Mutating a nanobody against a methyltransferase DNA-binding domain

The target was a methylated-DNA-[protein]-cysteine S-methyltransferase DNA binding domain-containing protein from the Microgenomates group.

Target sequence: MQDQLKQRIIEIVKKIPAGKVATYGQIAEMVGIRDARMVARAISGNEDPEIPCHRLVKADGLLALNYSKGDWREDRKKLLLEGVGFLAERRVDLERSRCEY

Starting nanobody, numbered sequentially along the chain: QVQLQESGGGLVQAGGSLRLSCAASGTIGSDYVDGWYRQAPGKQREWVAGILTDGSTDYADFVKGRFTISRDNAKNTVFLQMNSLKPEDTAVYYCNRRPYLESPEQGPWGKGTQVTVSS

This is the structural model for those sequences.
């Protein structure tokens, strides 16, 4: 993955406000790529706490397990604290909590 | 049903401190989140701080290091200690308690408590 693309993805992810989530597909669209899995790879293994990877979810609102800590329960805790709504144990209410661009 | 009443707001000079209280009454399930939110005129309500039933806390970046959320379970009361207040903190402050496995709700929201920080 090109370093410029990775940095662009990280910059957009850093701007997701607390209390909102974005899908991997939303980020992919913003950086002009078709494959949302490239967004997941760009943040995979991230240990920088300033990058709010917990605010990224799959297209149907499911919490992903594909970043550095790998524990969706910690992501859920962070999102709950920030006021993000849930429809099920691992599913965010995208209608109410999706970040709009 | 949960009923919430915010108090402790007021007028304070920049650099000052206030302690907000949110008295909760009524019943909710075992899994919920308490939060403080604020709304300045003409702006959307924004999250300030949260606390879970297990005591875990988190804060919005613009208040980190200045505000502390806490809860007294015996009094069923949530607090927001606000230190080093800035004019930008001027807003109506609201508390909220909601179950985490239900759809997000618009409420319950009380009338809030006004915090005004003068320069």

All structures and binding effects here were computed and would need confirming by experiment.

The first variant combined Y100→P and P104→A in the binder's CDR3. Y100 had rested against target L80, while P104 had no steady contact. Versus the starting design, the pair was predicted to bind better, and it became the incumbent. P100 only grazed target L80 and V84, but A104 settled against G83 with a backbone hydrogen bond, and binder L101 traded its contact with A88 for a backbone bond to F86. Moving the proline probably let the loop pair with the target's main chain, though neither mutation was tested separately.

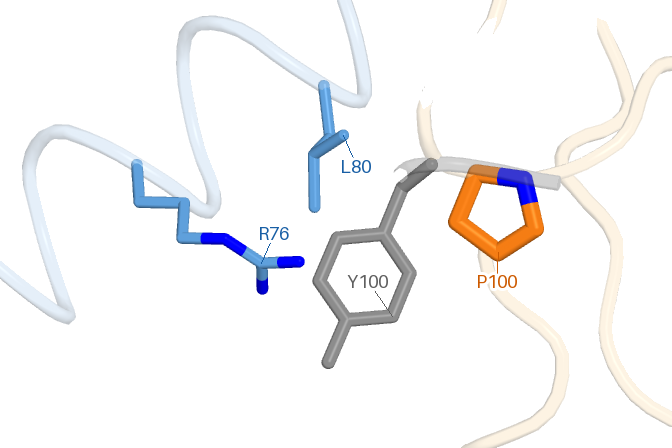
Y100→P beside target R76 and L80, with the old side chain gray, the new one orange and target residues blue. Throughout, dashed lines are the polar contacts of just the one model drawn; the text counts only contacts that most of the models share.

D54→N, in CDR2, removed the charge from a residue salt-bridged to target K77. The modeled complex suggested essentially unchanged binding, and the incumbent stayed. N54 found no steady partner, and binder S56 also lost its hydrogen bond to K77. These polar links apparently contributed little, perhaps because water competes for them.

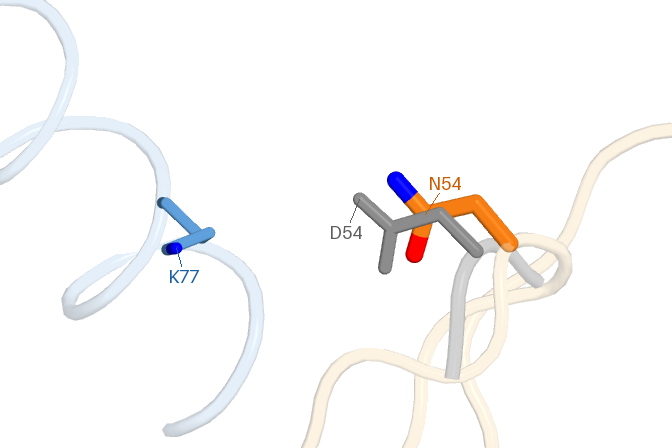
D54→N near target K77.

L52→I with D54→P altered both that salt bridge and a CDR2 leucine lying against target K77 and L81. The change was predicted to be neutral and was not kept. I52 contacted L80 and L81, while P54 and binder S56 no longer engaged K77. A similarly sized aliphatic residue seemed sufficient at 52.

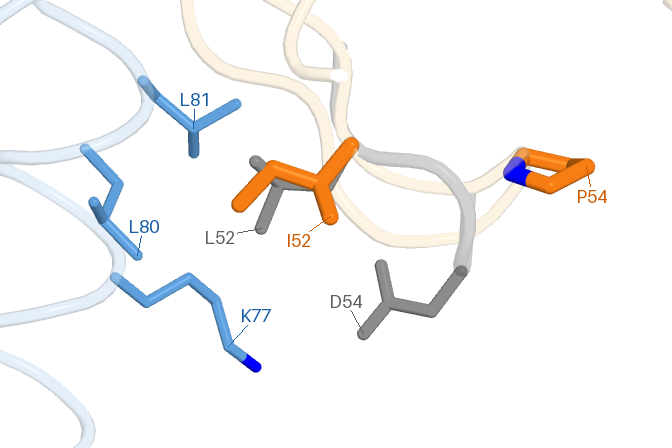
L52→I and D54→P with target K77, L80 and L81.

Next came I51→F and R98→S. In CDR2, I51 had brushed target L81; in CDR3, R98 had lain against G83 and hydrogen-bonded to the L80 backbone. This variant was expected to bind far less tightly than the incumbent, and was dropped. It could not be placed reliably on the target. Serine probably could not replace arginine's reach, but the phenylalanine may also have disturbed CDR2.

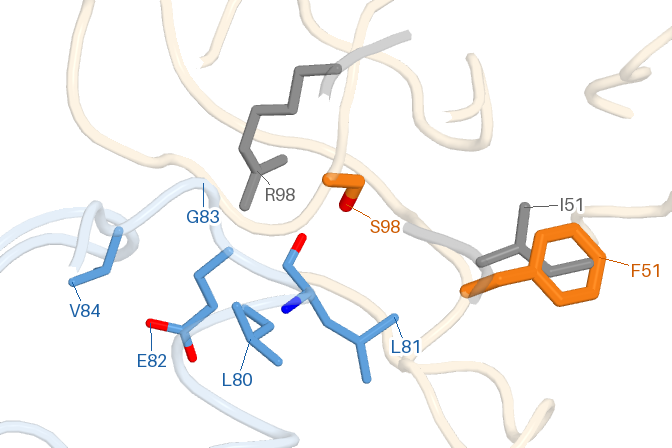
R98→S and I51→F, laid onto the earlier design's pose, with target L80 through V84.

L101→G removed a CDR3 side chain that leaned on target F86, to which the residue also made a backbone hydrogen bond. Versus the incumbent, it was predicted to bind better, and it took over. The backbone bond survived, binder P100 moved against L80, and S103 reached R96, although R98 lost its contact with G83. Glycine's flexibility may have let the loop seat more comfortably.

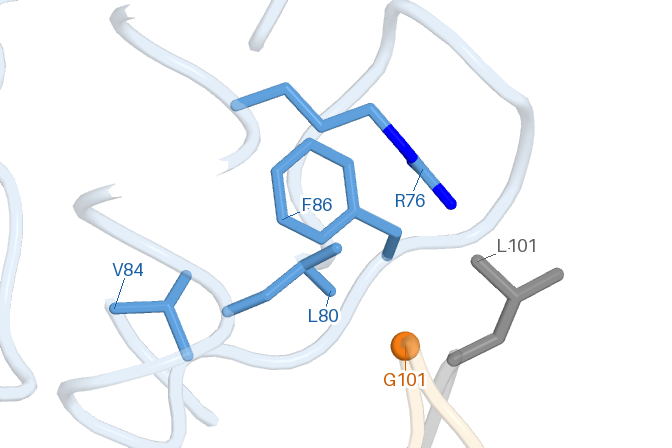
L101→G with target R76, L80, V84 and F86.

S56→T and E102→T replaced a CDR2 serine hydrogen-bonded to target K77 and a CDR3 glutamate skimming G83 through G85. The model suggested no real change in binding, so neither was retained. T56 merely grazed K77 and L81, and T102 stayed as peripheral as the glutamate. Neither original side chain appeared essential.

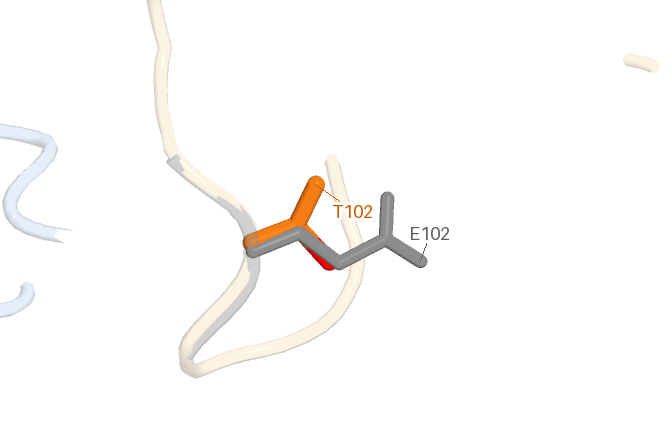
E102→T, with no target residue close enough to draw.

S103→H and Q106→L changed CDR3 residues that both lay against target R96. The pair was neutral for predicted binding, leaving the incumbent in place. H103 spread over G85, R96 and S97 and hydrogen-bonded to the R96 backbone, while L106 kept the R96 contact. The contacts did not explain why this broader footprint brought no gain.

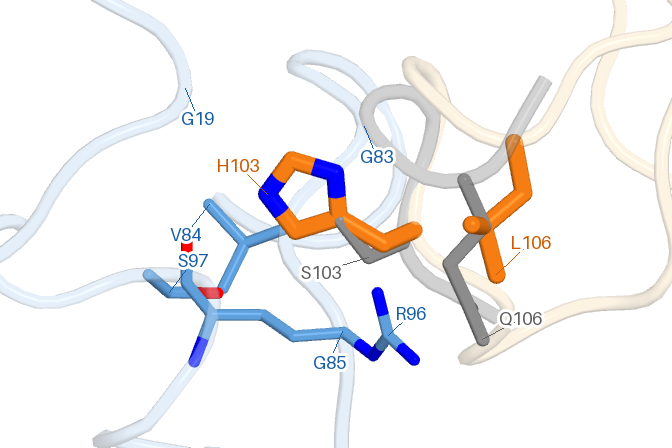
S103→H and Q106→L near target G85, R96 and S97.

L52→Y and G101→F put aromatics in place of the leucine on target K77 and L81 and the glycine bonded to the F86 backbone. The variant was predicted to bind less tightly than the incumbent, and was set aside. Y52 touched K77 and L80 but left L81. F101 kept the backbone bond and contacted R76, L80 and F86, and binder R98 regained G83. Losing the leucine's fit or the glycine's freedom could have outweighed these additions.

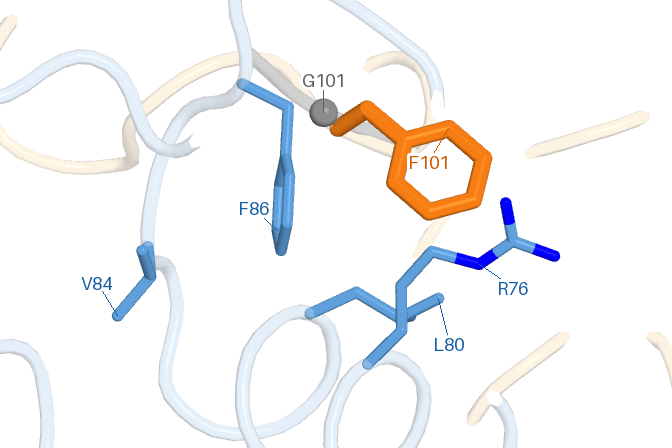
G101→F with target R76, L80, V84 and F86.

S30→G changed a CDR1 residue with no steady target contact. It was predicted to bind about as well as the incumbent and was not adopted. G30 was equally uninvolved, which probably explained the indifference.

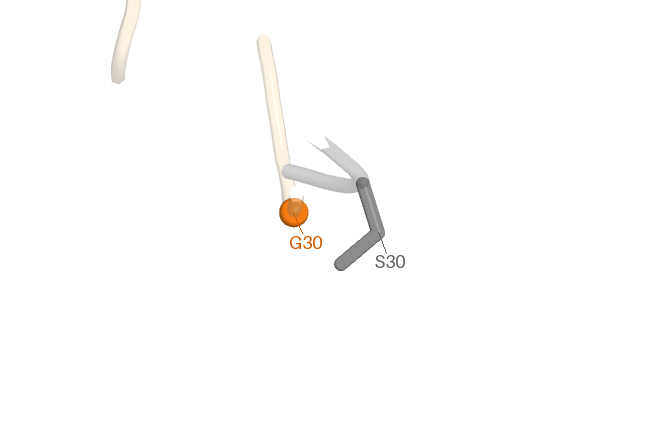
S30→G, with no target residue within drawing range.

I51→L and S56→F altered CDR2 residues that had, respectively, brushed target L81 and hydrogen-bonded to K77. The modeled complex indicated similar binding, and the incumbent remained. L51 stayed marginal, while F56 covered K77, K78 and L81. Binder V33 gained contact with L81, but D58 lost it and S103 left R96, so gains and losses may have canceled.

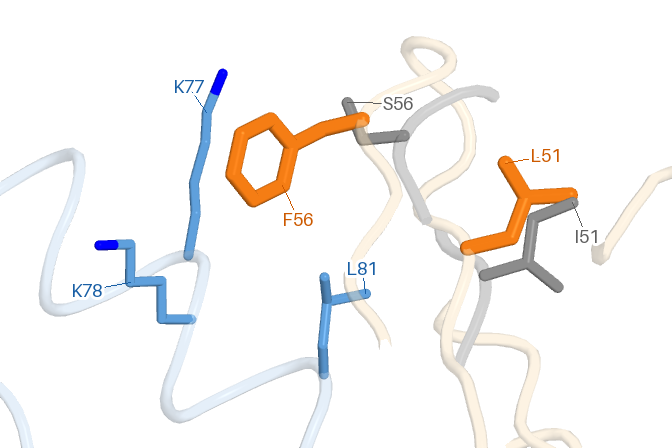
S56→F and I51→L with target K77, K78 and L81.

L52→Y was then paired with S56→E, replacing the leucine against target K77 and L81 and the serine bonded to K77. The change hurt predicted binding badly and was discarded. E56 formed a salt bridge with K77 and binder V33 reached L81, but Y52 touched only K77. Again tyrosine had abandoned L81, a plausible cost, though an added acid near binder D54 and D58 may also have been unfavorable.

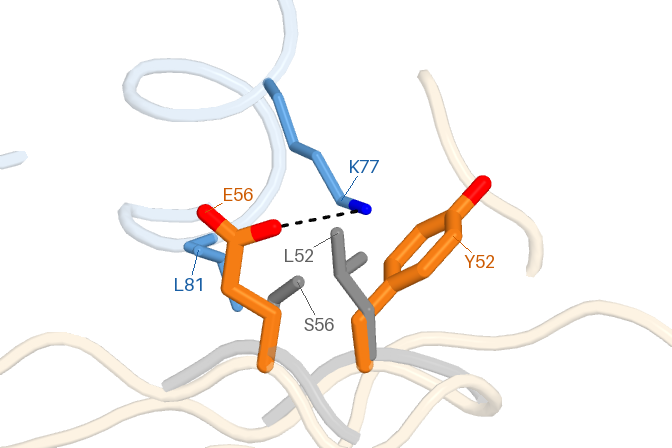
L52→Y and S56→E with target K77 and L81.

L52→P and S103→V replaced the same leucine and the serine resting on target R96. This variant was computed to bind far more weakly than the incumbent, and was not kept. No dependable binding arrangement emerged. Proline could have distorted the CDR2 backbone, but valine's share could not be separated.

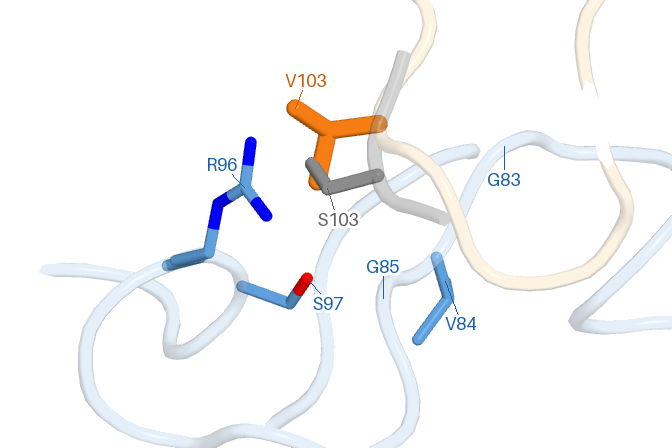
S103→V with target G83 through G85, R96 and S97.

L52→S and R98→K changed the leucine on target K77 and L81 and the arginine bonded to the L80 backbone. Versus the incumbent, the pair was predicted to bind far worse, and was rejected. S52 hardly reached L81, although binder V33 now met it. K98 only brushed G83, without the hydrogen bond, and binder A104 no longer sat against G83. Positive charge alone evidently did not preserve arginine's contacts, and the smaller residue at 52 probably cost hydrophobic burial.

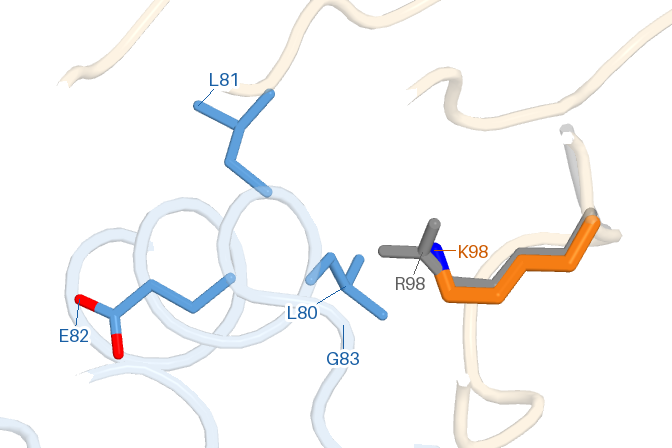
R98→K with target L80 through G83.

Q106→Y enlarged a CDR3 side chain lying against target R96. The model suggested that binding stayed much the same, so the incumbent stood. Y106 lay against R96 too, as leucine had, suggesting a tolerant position.

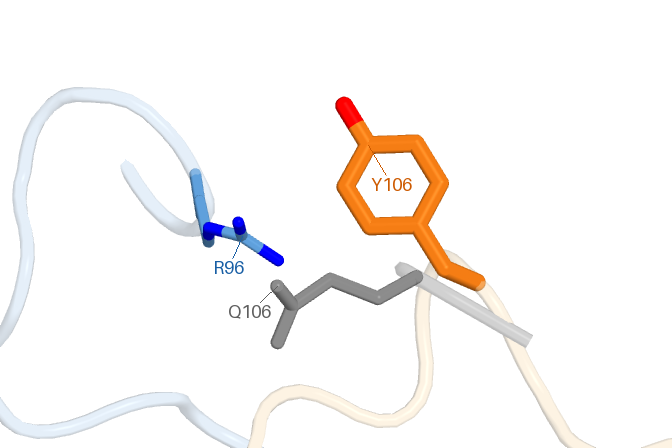
Q106→Y beside target R96.

E102→M and E105→D changed a CDR3 glutamate skimming target G83 through G85 and another salt-bridged to K20. Together they helped predicted binding and were carried forward. M102 only grazed V84 and G85, while D105 made its salt bridge with R96 instead. The shorter acid may have secured the loop against R96, although a contribution from methionine could not be excluded.

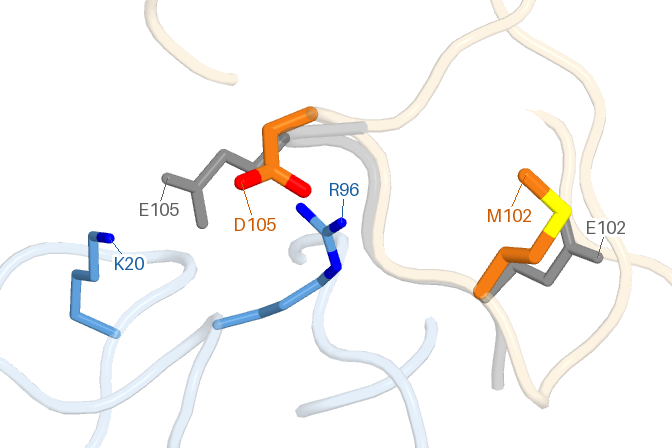
E102→M and E105→D with target K20 and R96.

V33→S and L52→N introduced polar groups where the CDR1 valine met target L80 and the CDR2 leucine met K77 and L81. The variant was expected to bind far less tightly than the incumbent, and was dropped. S33 scarcely touched L80 and L81. N52 retained L81 and hydrogen-bonded to the K77 backbone, while binder D58 lost L81. The new bond probably could not repay the loss of nonpolar cover over the target's leucines.

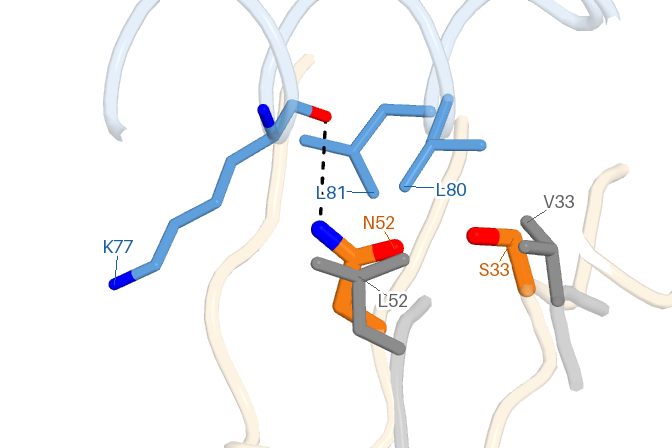
L52→N and V33→S with target K77, L80 and L81.

G50→V and T57→R enlarged CDR2 residues that each lightly touched target L81. Versus the incumbent, the pair was predicted to bind far worse, and was not retained. The model found no convincing placement. Valine may have crowded L81 where glycine left room, though the arginine could also have been responsible.

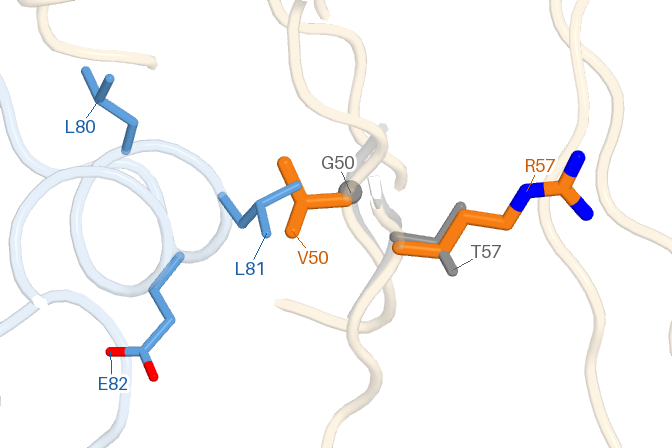
G50→V and T57→R, laid onto the earlier design's pose, with target L80, L81 and E82.

L52→F changed only the leucine lying against target K77 and L81. The modeled complex suggested looser binding, and the incumbent held. F52 contacted K77, L80 and L81, and binder V33 gained L81. Since the side chain remained hydrophobic and kept its partners, the ring's size or shape was the likely problem.

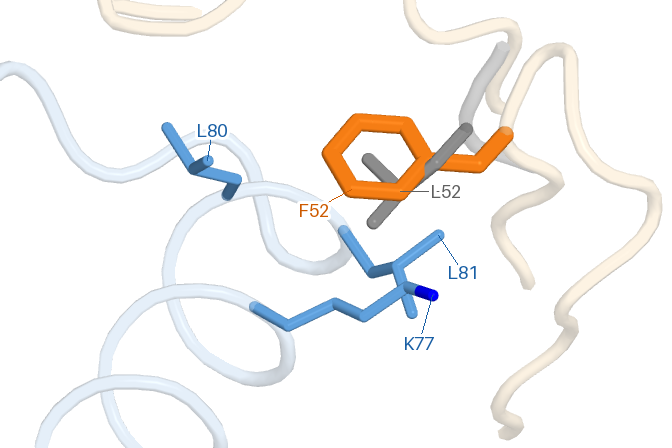
L52→F with target K77, L80 and L81.

The best design overall carried Y100→P, L101→G, E102→M, P104→A and E105→D, all in CDR3. It was predicted to bind far better than the starting nanobody, with a confidently modeled interface.

Final sequence: QVQLQESGGGLVQAGGSLRLSCAASGTIGSDYVDGWYRQAPGKQREWVAGILTDGSTDYADFVKGRFTISRDNAKNTVFLQMNSLKPEDTAVYYCNRRPPGMSADQGPWGKGTQVTVSS

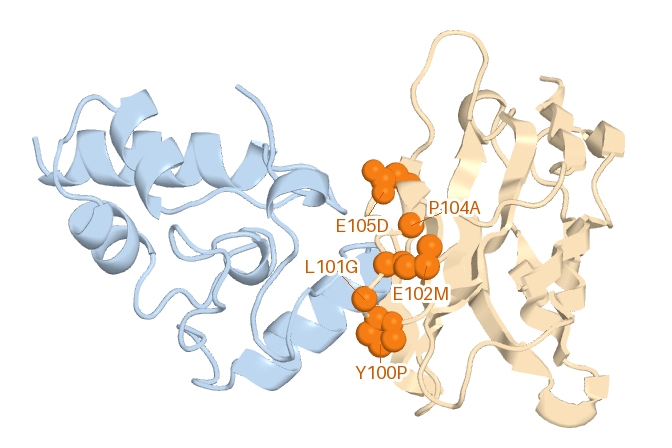
The final complex, with the target pale blue, the binder pale orange and side chains that differ from the start as orange spheres.

The predictions favored nonpolar cover for the target's helical L80 and L81. Binder V33 covered L80, L52 covered K77 and L81, and framework W47, never varied, lay against A18, L81 and E82 and hydrogen-bonded to the L81 backbone. Position 52 preferred leucine, with isoleucine apparently tolerated. Variants with aromatic, small polar or proline residues there all fared worse, though only phenylalanine was tested alone.

Along the target's G83 to F86 loop, the predictions favored backbone hydrogen bonds from a CDR3 with proline at 100, glycine at 101 and alanine at 104. In the final model, P100 bonded to F86, A104 to G83, and R98 to the backbones of L80 and V84. Target R96 was met by binder S103, Q106 and a short acid at 105. Positions 30, 54, 56 and 106 looked permissive, and polar links to K77 dispensable. Replacing R98 or combining larger residues at 50 and 57 seemed best avoided, although the evidence came only from paired mutations.